User: My target is a thioesterase family protein from Desulfobulbaceae: MHYVATKICRASEIGYNGNLFGGAMLSWLDEAGAAFAGYLCRTPNMVTLKMDEVRFKRPVKISHHVRIYARVYQVGTTSLTIDVEARRFDFTKDLEEIVCSTRIVYVKIDDQGQAAAIDPHLRATMETATLADLMQRL

The starting minibinder is: QKLSADELTLKITAEEKDGKPVIVVKAKSADGKEYTLRRPASSVSARFKGKPALDIKDMKKAVDAVFEKLQ

Predicted structure:
């Protein structure tokens, strides 16, 4: 998986139990996945169609830094499916642990909100698992 | 019911019901209990094959509501 972003849990994003809100975690995953998909497809015009298998494994606390990773799972004509994984770093344990994972479907759209084909060259590169070359172009 | 973040699994989609967008969250807890939450979606920016795109504000609210329900 490719590193995308680090988020730091802030007091404004925790609930009454001291844990990061589930919705806040979801927004971090979608933001990172969308950025990753947009760069690979060379467009900001990617919309979220579906979030699948969102697995909440461990809580996130104020002291945690959360590193978010992504990879391409599947390439469609107008869609890109991205695996996204959030890992918390606990400075007291010097350990990184998975806290949440999901599989997100993004669709490229045109200016009228209609599905649009992803550039065939970019699709072909993603299908050959040479993502390092694509990430270099970012 | 106290919701732990441990082993909760969600599936999030949008549908259209009677011409109105609806966000659907299907939850499965660690003990195997299943729950489906449906909420009105607040906007439709795009559609793909009849399904509305998901808006992050709608998703955040729906997910937080699921955690409150299974708590």
């Amino acid at each position: 998986m490719h590193y995308v972003a680090t988020k730091i849990c802030r007091a404004s994003e925790i609930g009454y139990n001291g844990n990061l809100f589930g919705g806040a975690m979801l927004s971090w995953l979608d933001e990172a996945g969308a950025a990753f998909a947009g760069y690979l497809c060379r467009t900001p015009n990617m919309v979220t169609l579906k979030m699948d298998e969102v697995r909440f494994k461990r809580p996130v606390k104020i002291s945690h830094h959360v590193r978010i990773y992504a990879r391409v799972y599947q390439v469609g004509t107008t869609s890109l499916t991205i695996d996204v994984e959030a890992r918390r770093f606990d400075f007291t344990k010097d350990l990184e642990e998975i806290v949440c994972s999901t599989r997100i479907v993004y669709v490229k759209i045109d200016d009228q909100g209609q599905a649009a084909a992803i550039d065939p060259h970019l699709r072909a590169t993603m299908e050959t698992a040479t993502l390092a070359d694509l990430m270099q172009r970012l | 019911q106290k919701l732990s973040a441990d082993e909760l699994t969600l599936k999030i989609t949008a549908e259209e019901k009677d011409g109105k967008p609806v966000i659907v969250v299907k939850a499965k807890s660690a003990d195997g209990k299943e729950y489906t939450l449906r909420r009105p979606a607040s906007s439709v920016s795009a559609r793909f094959k009849g399904k509305p795109a998901l808006d992050i504000k709608d998703m955040k609210k729906a997910v937080d509501a699921v955690f409150e329900k299974l708590q």

How does it sit on the target?

Expert: The binder's first strand pairs with the target's strand edge from Met51 to Phe56. A binder loop carrying Ala46, Phe48 and Leu54 covers the patch around target Val47 and Leu49, and the binder's helix lies against target Gly22 through Asp30. All structures and effects discussed here come from computation, not experiment.

User: What do the binder swaps Leu10Tyr and Lys60Thr do to binding?

Expert: Nothing, by prediction, so the starting design remains the current lead. Binder Tyr10 keeps leucine's backbone hydrogen bonds and its packing against target Val54 and Phe56. On the helix, Thr60 still meets target Gly23 but no longer reaches Ser27. The backbone bonds to target Phe56 also go, at no evident cost.

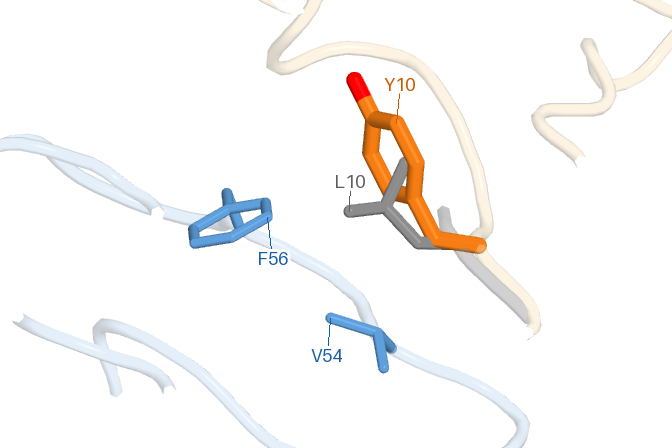
Leu10Tyr beside target Val54 and Phe56, with the old side chain gray, the new one orange and target residues blue. These views use one predicted model apiece and draw its polar contacts as dashes; the text follows the consensus of the predictions, so the two can differ.

User: Evaluate the effect of Ala53Asn, Met59Tyr and Lys60Leu on affinity.

Expert: Predicted affinity decreases sharply. The binder's helix residue Met59 rests against target Leu26 and Met51, whereas tyrosine only grazes Leu49. Binder Asn53 gains a hydrogen bond to target Thr48 and Leu60 reaches target Leu26, but the strand pairing loosens. A rigid ring may fit poorly where flexible methionine sits, though no swap is isolated.

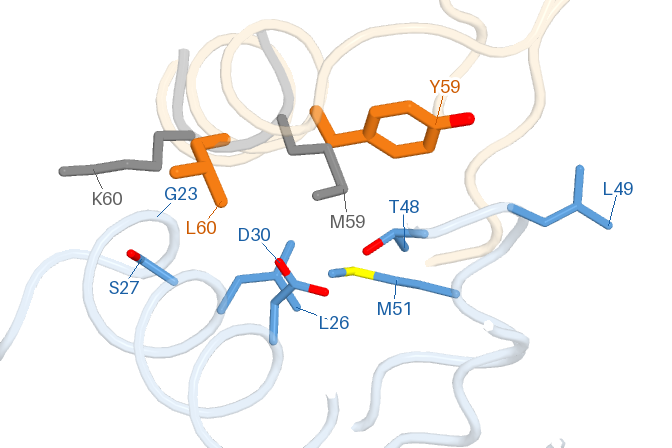
Lys60Leu and Met59Tyr near target Gly23, Leu26, Ser27, Leu49 and Met51.

User: Quick check on Leu8Phe, Arg47Gln and Met59Lys: gain, loss or wash?

Expert: A large predicted loss. Binder Lys59 forms a salt bridge with target Asp30 and a hydrogen bond to Thr48, but leaves Leu26. Binder Phe8 adds packing against target Phe56, and loop position 47 stays peripheral. Position 59 is again the suspect: new polar bonds may not repay putting a charge among hydrophobic side chains.

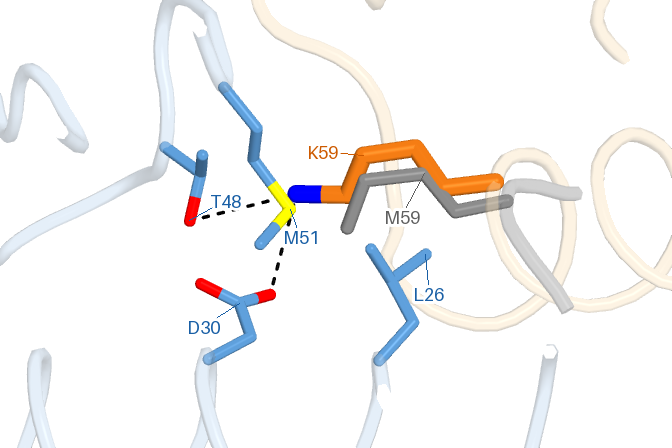
Met59Lys among target Leu26, Asp30, Thr48 and Met51.

User: Which way do Lys11Val and Leu54Ile shift affinity?

Expert: Upward, by prediction, and this variant becomes the current lead. In the binder's loop, Ile54 keeps the backbone bond to target Thr48 and the packing along Thr48 to Lys50. On the strand, Val11 only brushes target Asp52, which lysine lay against. Valine generally suits strands, but the contacts don't explain the gain.

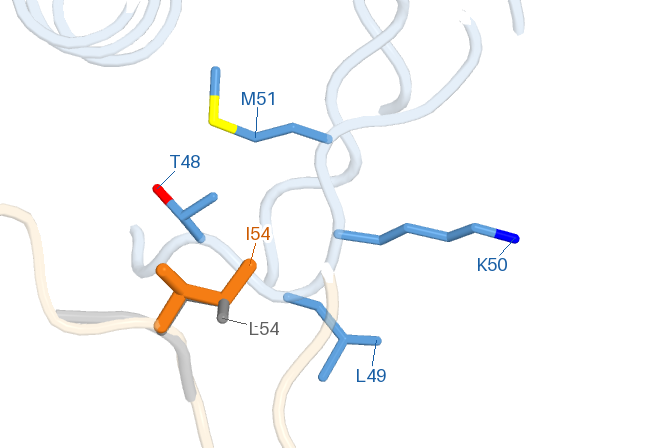
Leu54Ile alongside target Thr48, Leu49, Lys50 and Met51.

User: Would one expect Leu10Met with Phe67Leu to bind less well than the current lead?

Expert: No, comparable binding is expected, and the lead stays. Binder Met10 covers target Val54 and Phe56 as leucine does, and Leu67 on the helix keeps the ring's contacts with target Gly22 and Phe56. Both sites seem to accept another hydrophobic shape.

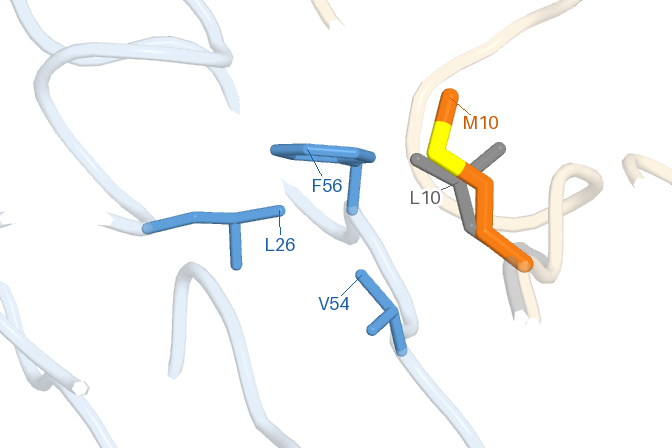
Leu10Met with target Leu26, Val54 and Phe56.

User: Sum up the binding consequence of Leu8Glu, Thr9Val and Ala46His.

Expert: A predicted decline. On the binder's strand, Glu8 loses the backbone bond to target Phe56, while Val9 gains contact with target Glu53 and Arg55. In the loop, His46 keeps target Val47 and Ile109 but loses Gly113. Either the new charge or the added bulk could be responsible.

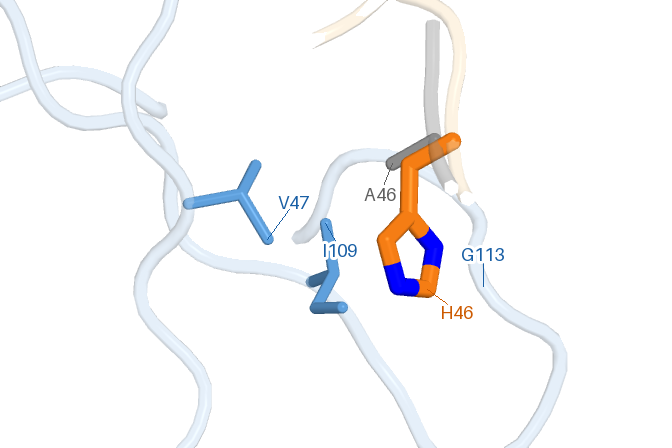
Ala46His near target Val47, Ile109 and Gly113.

User: How do Thr9Ile, Ile12Trp and Lys60Ser affect affinity?

Expert: Computed affinity falls steeply. Binder Trp12 touches target Met51 and Val54 but lacks isoleucine's backbone bond to Met51, and neighboring binder Thr13 leaves target Lys50. The large ring plausibly pries the strands apart. New packing from binder Ile9 and hydrogen bonds from Ser60 to target Gly23 and Ser27 don't compensate.

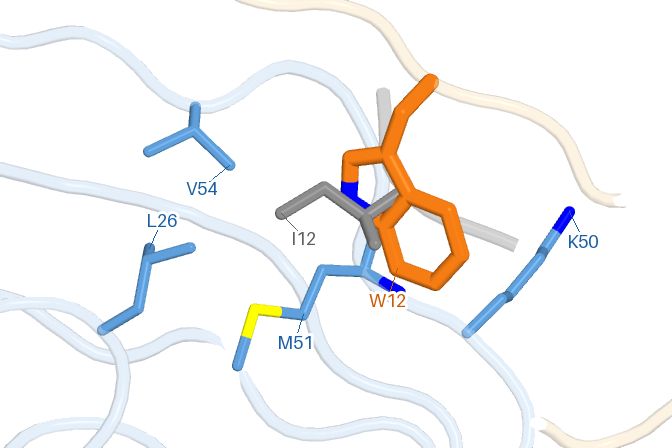
Ile12Trp among target Leu26, Lys50, Met51 and Val54.

User: Val11Thr with Ile56Gln: gain, loss or wash?

Expert: A predicted wash, so neither is kept. Binder Thr11 hydrogen-bonds to target Asp52, which valine only skims. On the helix, Gln56 stays against target Ser27 and adds a hydrogen bond to Asp30. Such bonds may do little more than replace those made with water.

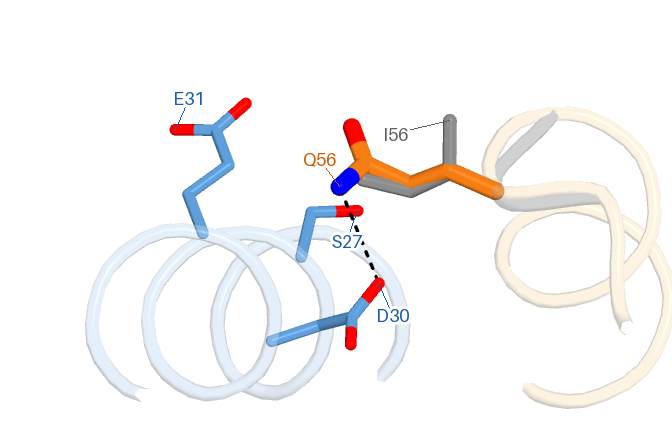
Ile56Gln facing target Ser27, Asp30 and Glu31.

User: Predict the direction in which Glu7Trp and Ala46Lys move affinity.

Expert: Neither; modelled affinity is about unchanged. Unlike the loosely placed glutamate, binder Trp7 bonds to the backbone of target Phe56 and lies against Lys57, while binder Asp6 gains salt bridges. Binder Lys46, however, gives up target Val47 and Ile109. The changes in the two loops may cancel.

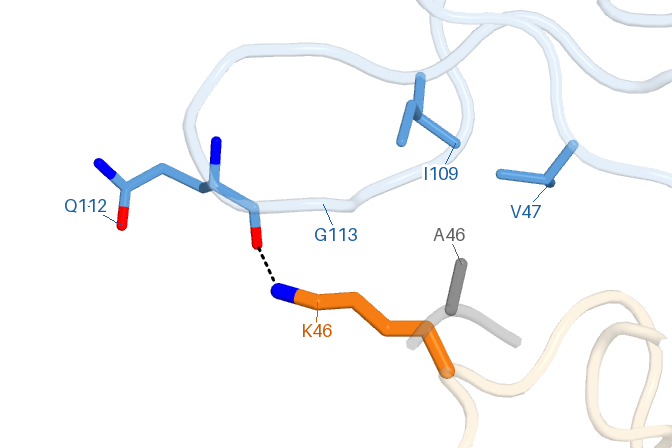
Ala46Lys near target Val47, Ile109, Gln112 and Gly113.

User: Should Glu7Asp, Leu8Ile and Val63Asn weaken binding relative to the current lead?

Expert: Yes, weaker binding is expected. Binder Asp7 has no lasting contact, and Ile8 loses its backbone bond to target Phe56. On the helix, Asn63 trades target Gly22 for Phe56, and binder Phe67 also leaves target Gly22. A polar amide probably suits this snug, nonpolar spot less than valine, though the other swaps may contribute.

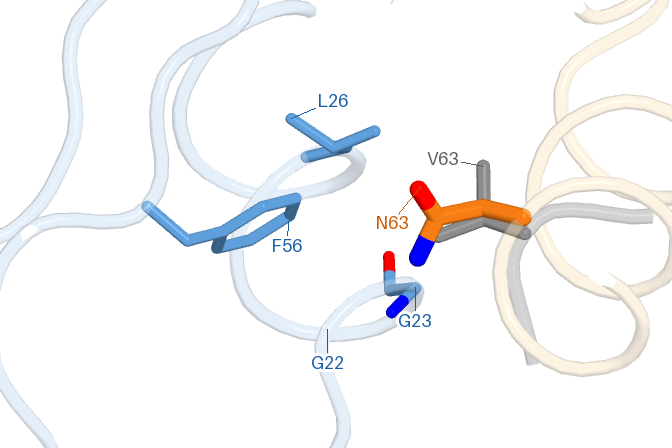
Val63Asn with target Gly22, Gly23, Leu26 and Phe56.

User: Briefly, what consequence do Ile56Val and Phe67Tyr have for binding?

Expert: None is predicted. The binder's smaller Val56 still touches target Ser27, and Tyr67 keeps target Phe56 while losing Gly22. Isoleucine's extra carbon appears to add little here.

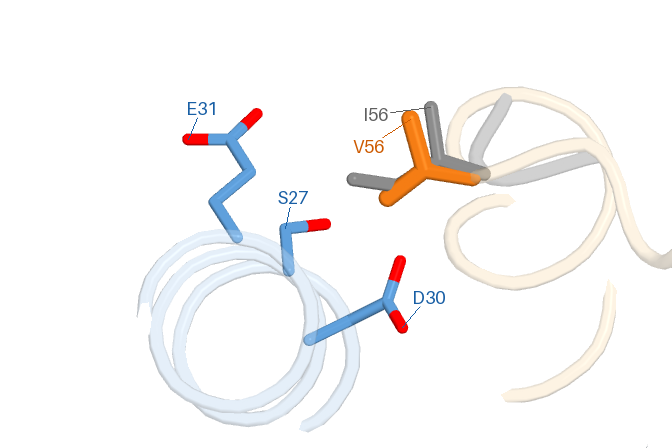
Ile56Val beside target Ser27, Asp30 and Glu31.

User: Evaluate Leu10Ile, Val11Tyr and Asp64Gln.

Expert: Predicted affinity decreases greatly. Binder Ile10 keeps its strand pairing but loses side-chain contact with target Val54, while Tyr11 settles against target Asp52 and Glu53. On the helix, Gln64 loses aspartate's hydrogen bond to the backbone of target Gly23. Aspartate suits the exposed amides at the start of a helix, so that loss may matter, as may the branching at position 10.

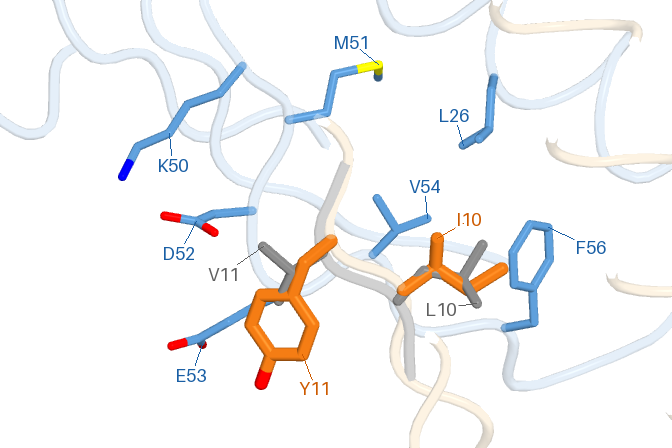
Leu10Ile and Val11Tyr along target Asp52, Glu53, Val54 and Phe56.

User: Is Thr9Met with Leu10Pro a gain, a loss or a wash?

Expert: A heavy loss in the predictions. Binder Met9 rests on target Arg55. Pro10 retains a backbone bond to target Val54 but no longer covers Phe56, and binder Leu8 loses its backbone bond too. Proline has a constrained ring and no amide hydrogen, so it likely distorts the pairing strand.

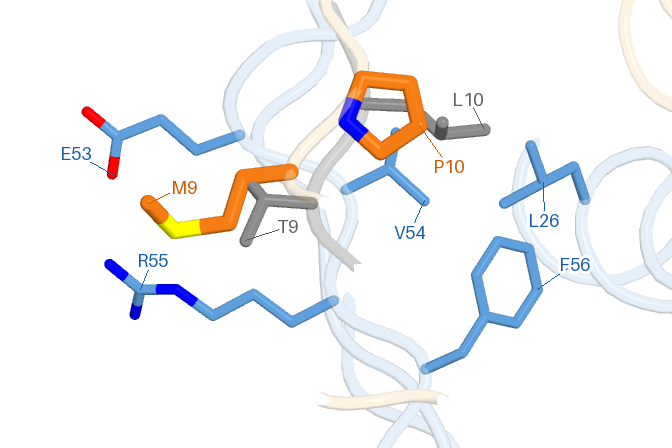
Leu10Pro and Thr9Met opposite target Glu53, Val54, Arg55 and Phe56.

User: Where do Leu10Met, Ile56Arg and Lys57Glu send affinity?

Expert: Upward; predicted affinity rises, making this the current lead. Where isoleucine meets only target Ser27, binder Arg56 extends across Asp30 and Glu31 too, forming a salt bridge with target Asp30. Binder Met10 keeps leucine's contacts, and Glu57 on the helix has no stable partner on the target. Since Leu10Met also appears in a neutral variant, arginine on this acidic patch is the likeliest cause, though it isn't tested alone.

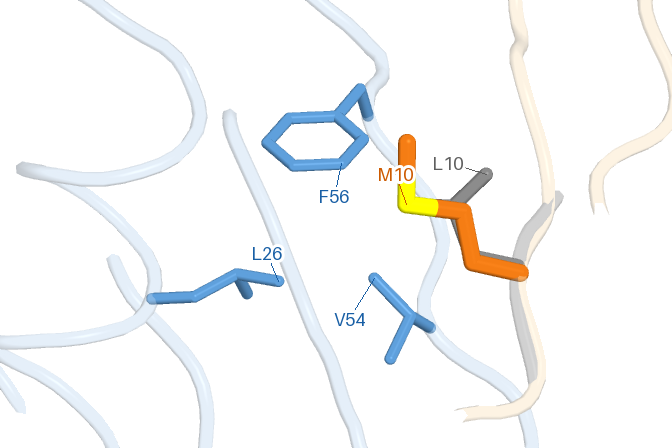
Leu10Met next to target Leu26, Val54 and Phe56.

User: Would you anticipate weaker binding from Phe48Leu and Lys60Ala?

Expert: No, similar binding is predicted, and the lead is unchanged. In the binder's loop, Leu48 meets target Leu49, Val107 and Ala115 just as phenylalanine does, so an aromatic ring seems optional. Binder Ala60 still touches target Gly23.

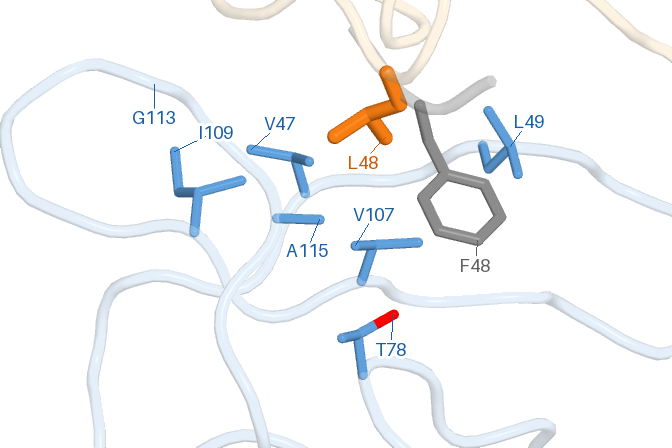
Phe48Leu amid target Leu49, Val107, Ile109 and Ala115.

User: Give a short verdict on Met10Lys, Ala53Val and Arg56Leu.

Expert: A decline in computed binding. Binder Leu56 still lies along target Ser27, Asp30 and Glu31 but cannot form the salt bridge. Binder Lys10 keeps methionine's contacts while bringing a charge to hydrophobic target Val54 and Phe56. Either mismatch could hurt. Binder Val53, like alanine, touches target Val47.

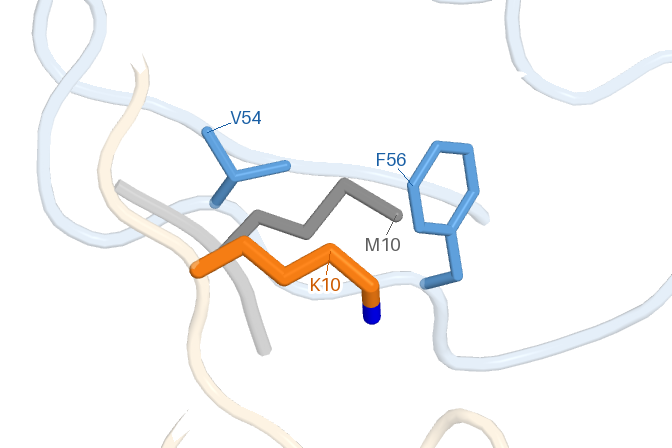
Met10Lys beside target Val54 and Phe56.

User: What effect do Met10Tyr, Arg56Lys and Phe67Tyr have on affinity?

Expert: Predicted affinity decreases. Binder Lys56 touches only target Ser27, losing the salt bridge despite its charge. Both tyrosines keep target Phe56, though Tyr67 leaves target Gly22. Each tyrosine also occurs in a neutral variant, which suggests that arginine's reach and broad charged tip are what is missed.

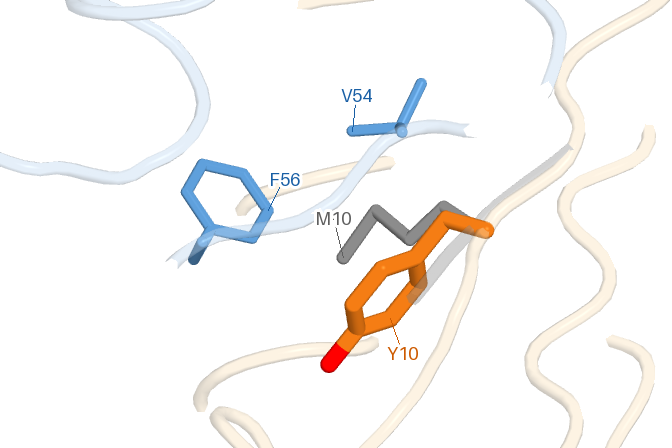
Met10Tyr against target Val54 and Phe56.

User: Quick check on Ser4Asn, Lys49Asp and Lys60Ala: gain, loss or wash?

Expert: A wash, as modelled. Binder loop positions 4 and 49 make no sustained contact before or after. Ala60 preserves the contact with target Gly23, again suggesting that lysine's length and charge are dispensable there.

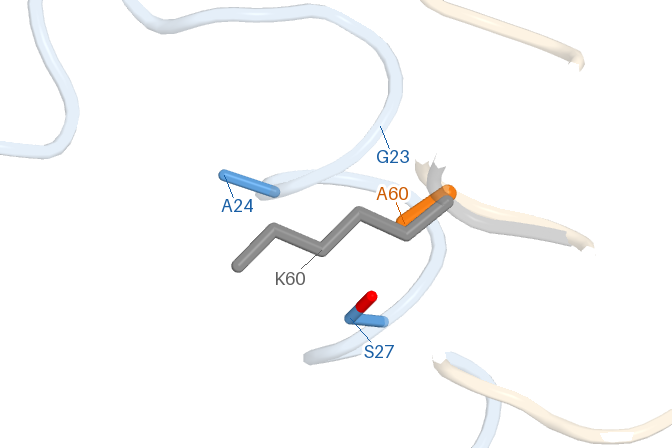
Lys60Ala near target Gly23, Ala24 and Ser27.

User: In which direction do Asp6Phe and Lys33Arg shift affinity?

Expert: Neither; it is expected to stay about level. Binder loop position 6 only grazes target Phe56 with either side chain, and position 33, on the binder's third strand, doesn't engage the target. Neither swap is kept.

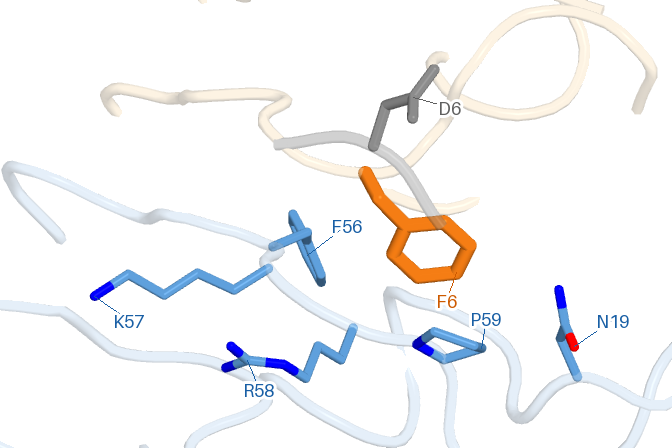
Asp6Phe near target Asn19, Phe56, Lys57 and Arg58.

User: Which design comes out best overall?

Expert: The one carrying Leu10Met, Lys11Val, Leu54Ile, Ile56Arg and Lys57Glu. Its interface is confidently modelled, and it is predicted to bind better than the start. Its sequence is: QKLSADELTMVITAEEKDGKPVIVVKAKSADGKEYTLRRPASSVSARFKGKPAIDREDMKKAVDAVFEKLQ

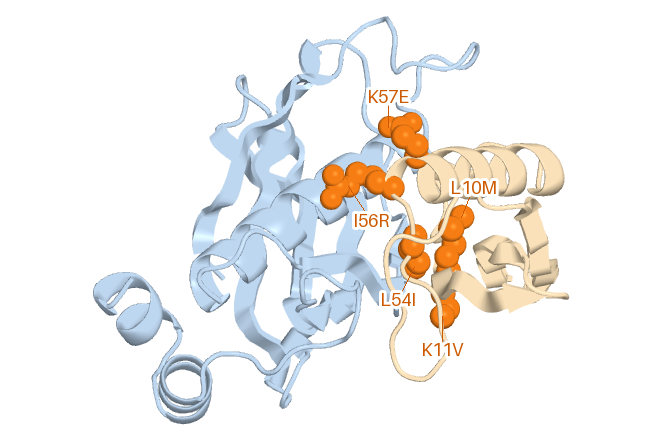
The final complex, with the target pale blue, the binder pale orange and side chains that differ from the start as orange spheres.

User: What does this target want from a binder?

Expert: The predictions favor a strand whose positions 8, 10 and 12 pair with target Phe56, Val54 and Met51, with leucine or methionine at 10 and isoleucine at 12. In the binder's loop they favor small Ala46, a hydrophobic residue at 48 against target Leu49, and Ile54 along target Thr48, which comes together with binder Val11.

On the binder's helix they favor Arg56 reaching target Asp30, nonpolar Met59 and Val63 against target Leu26, and Asp64 bonded to target Gly23. Binder positions 60 and 67 appear more tolerant.

Because the swaps come in groups, the cautions are inferences: in the binder, avoid proline at 10, tryptophan at 12, tyrosine or lysine at 59 and asparagine at 63, and don't assume lysine can replace Arg56.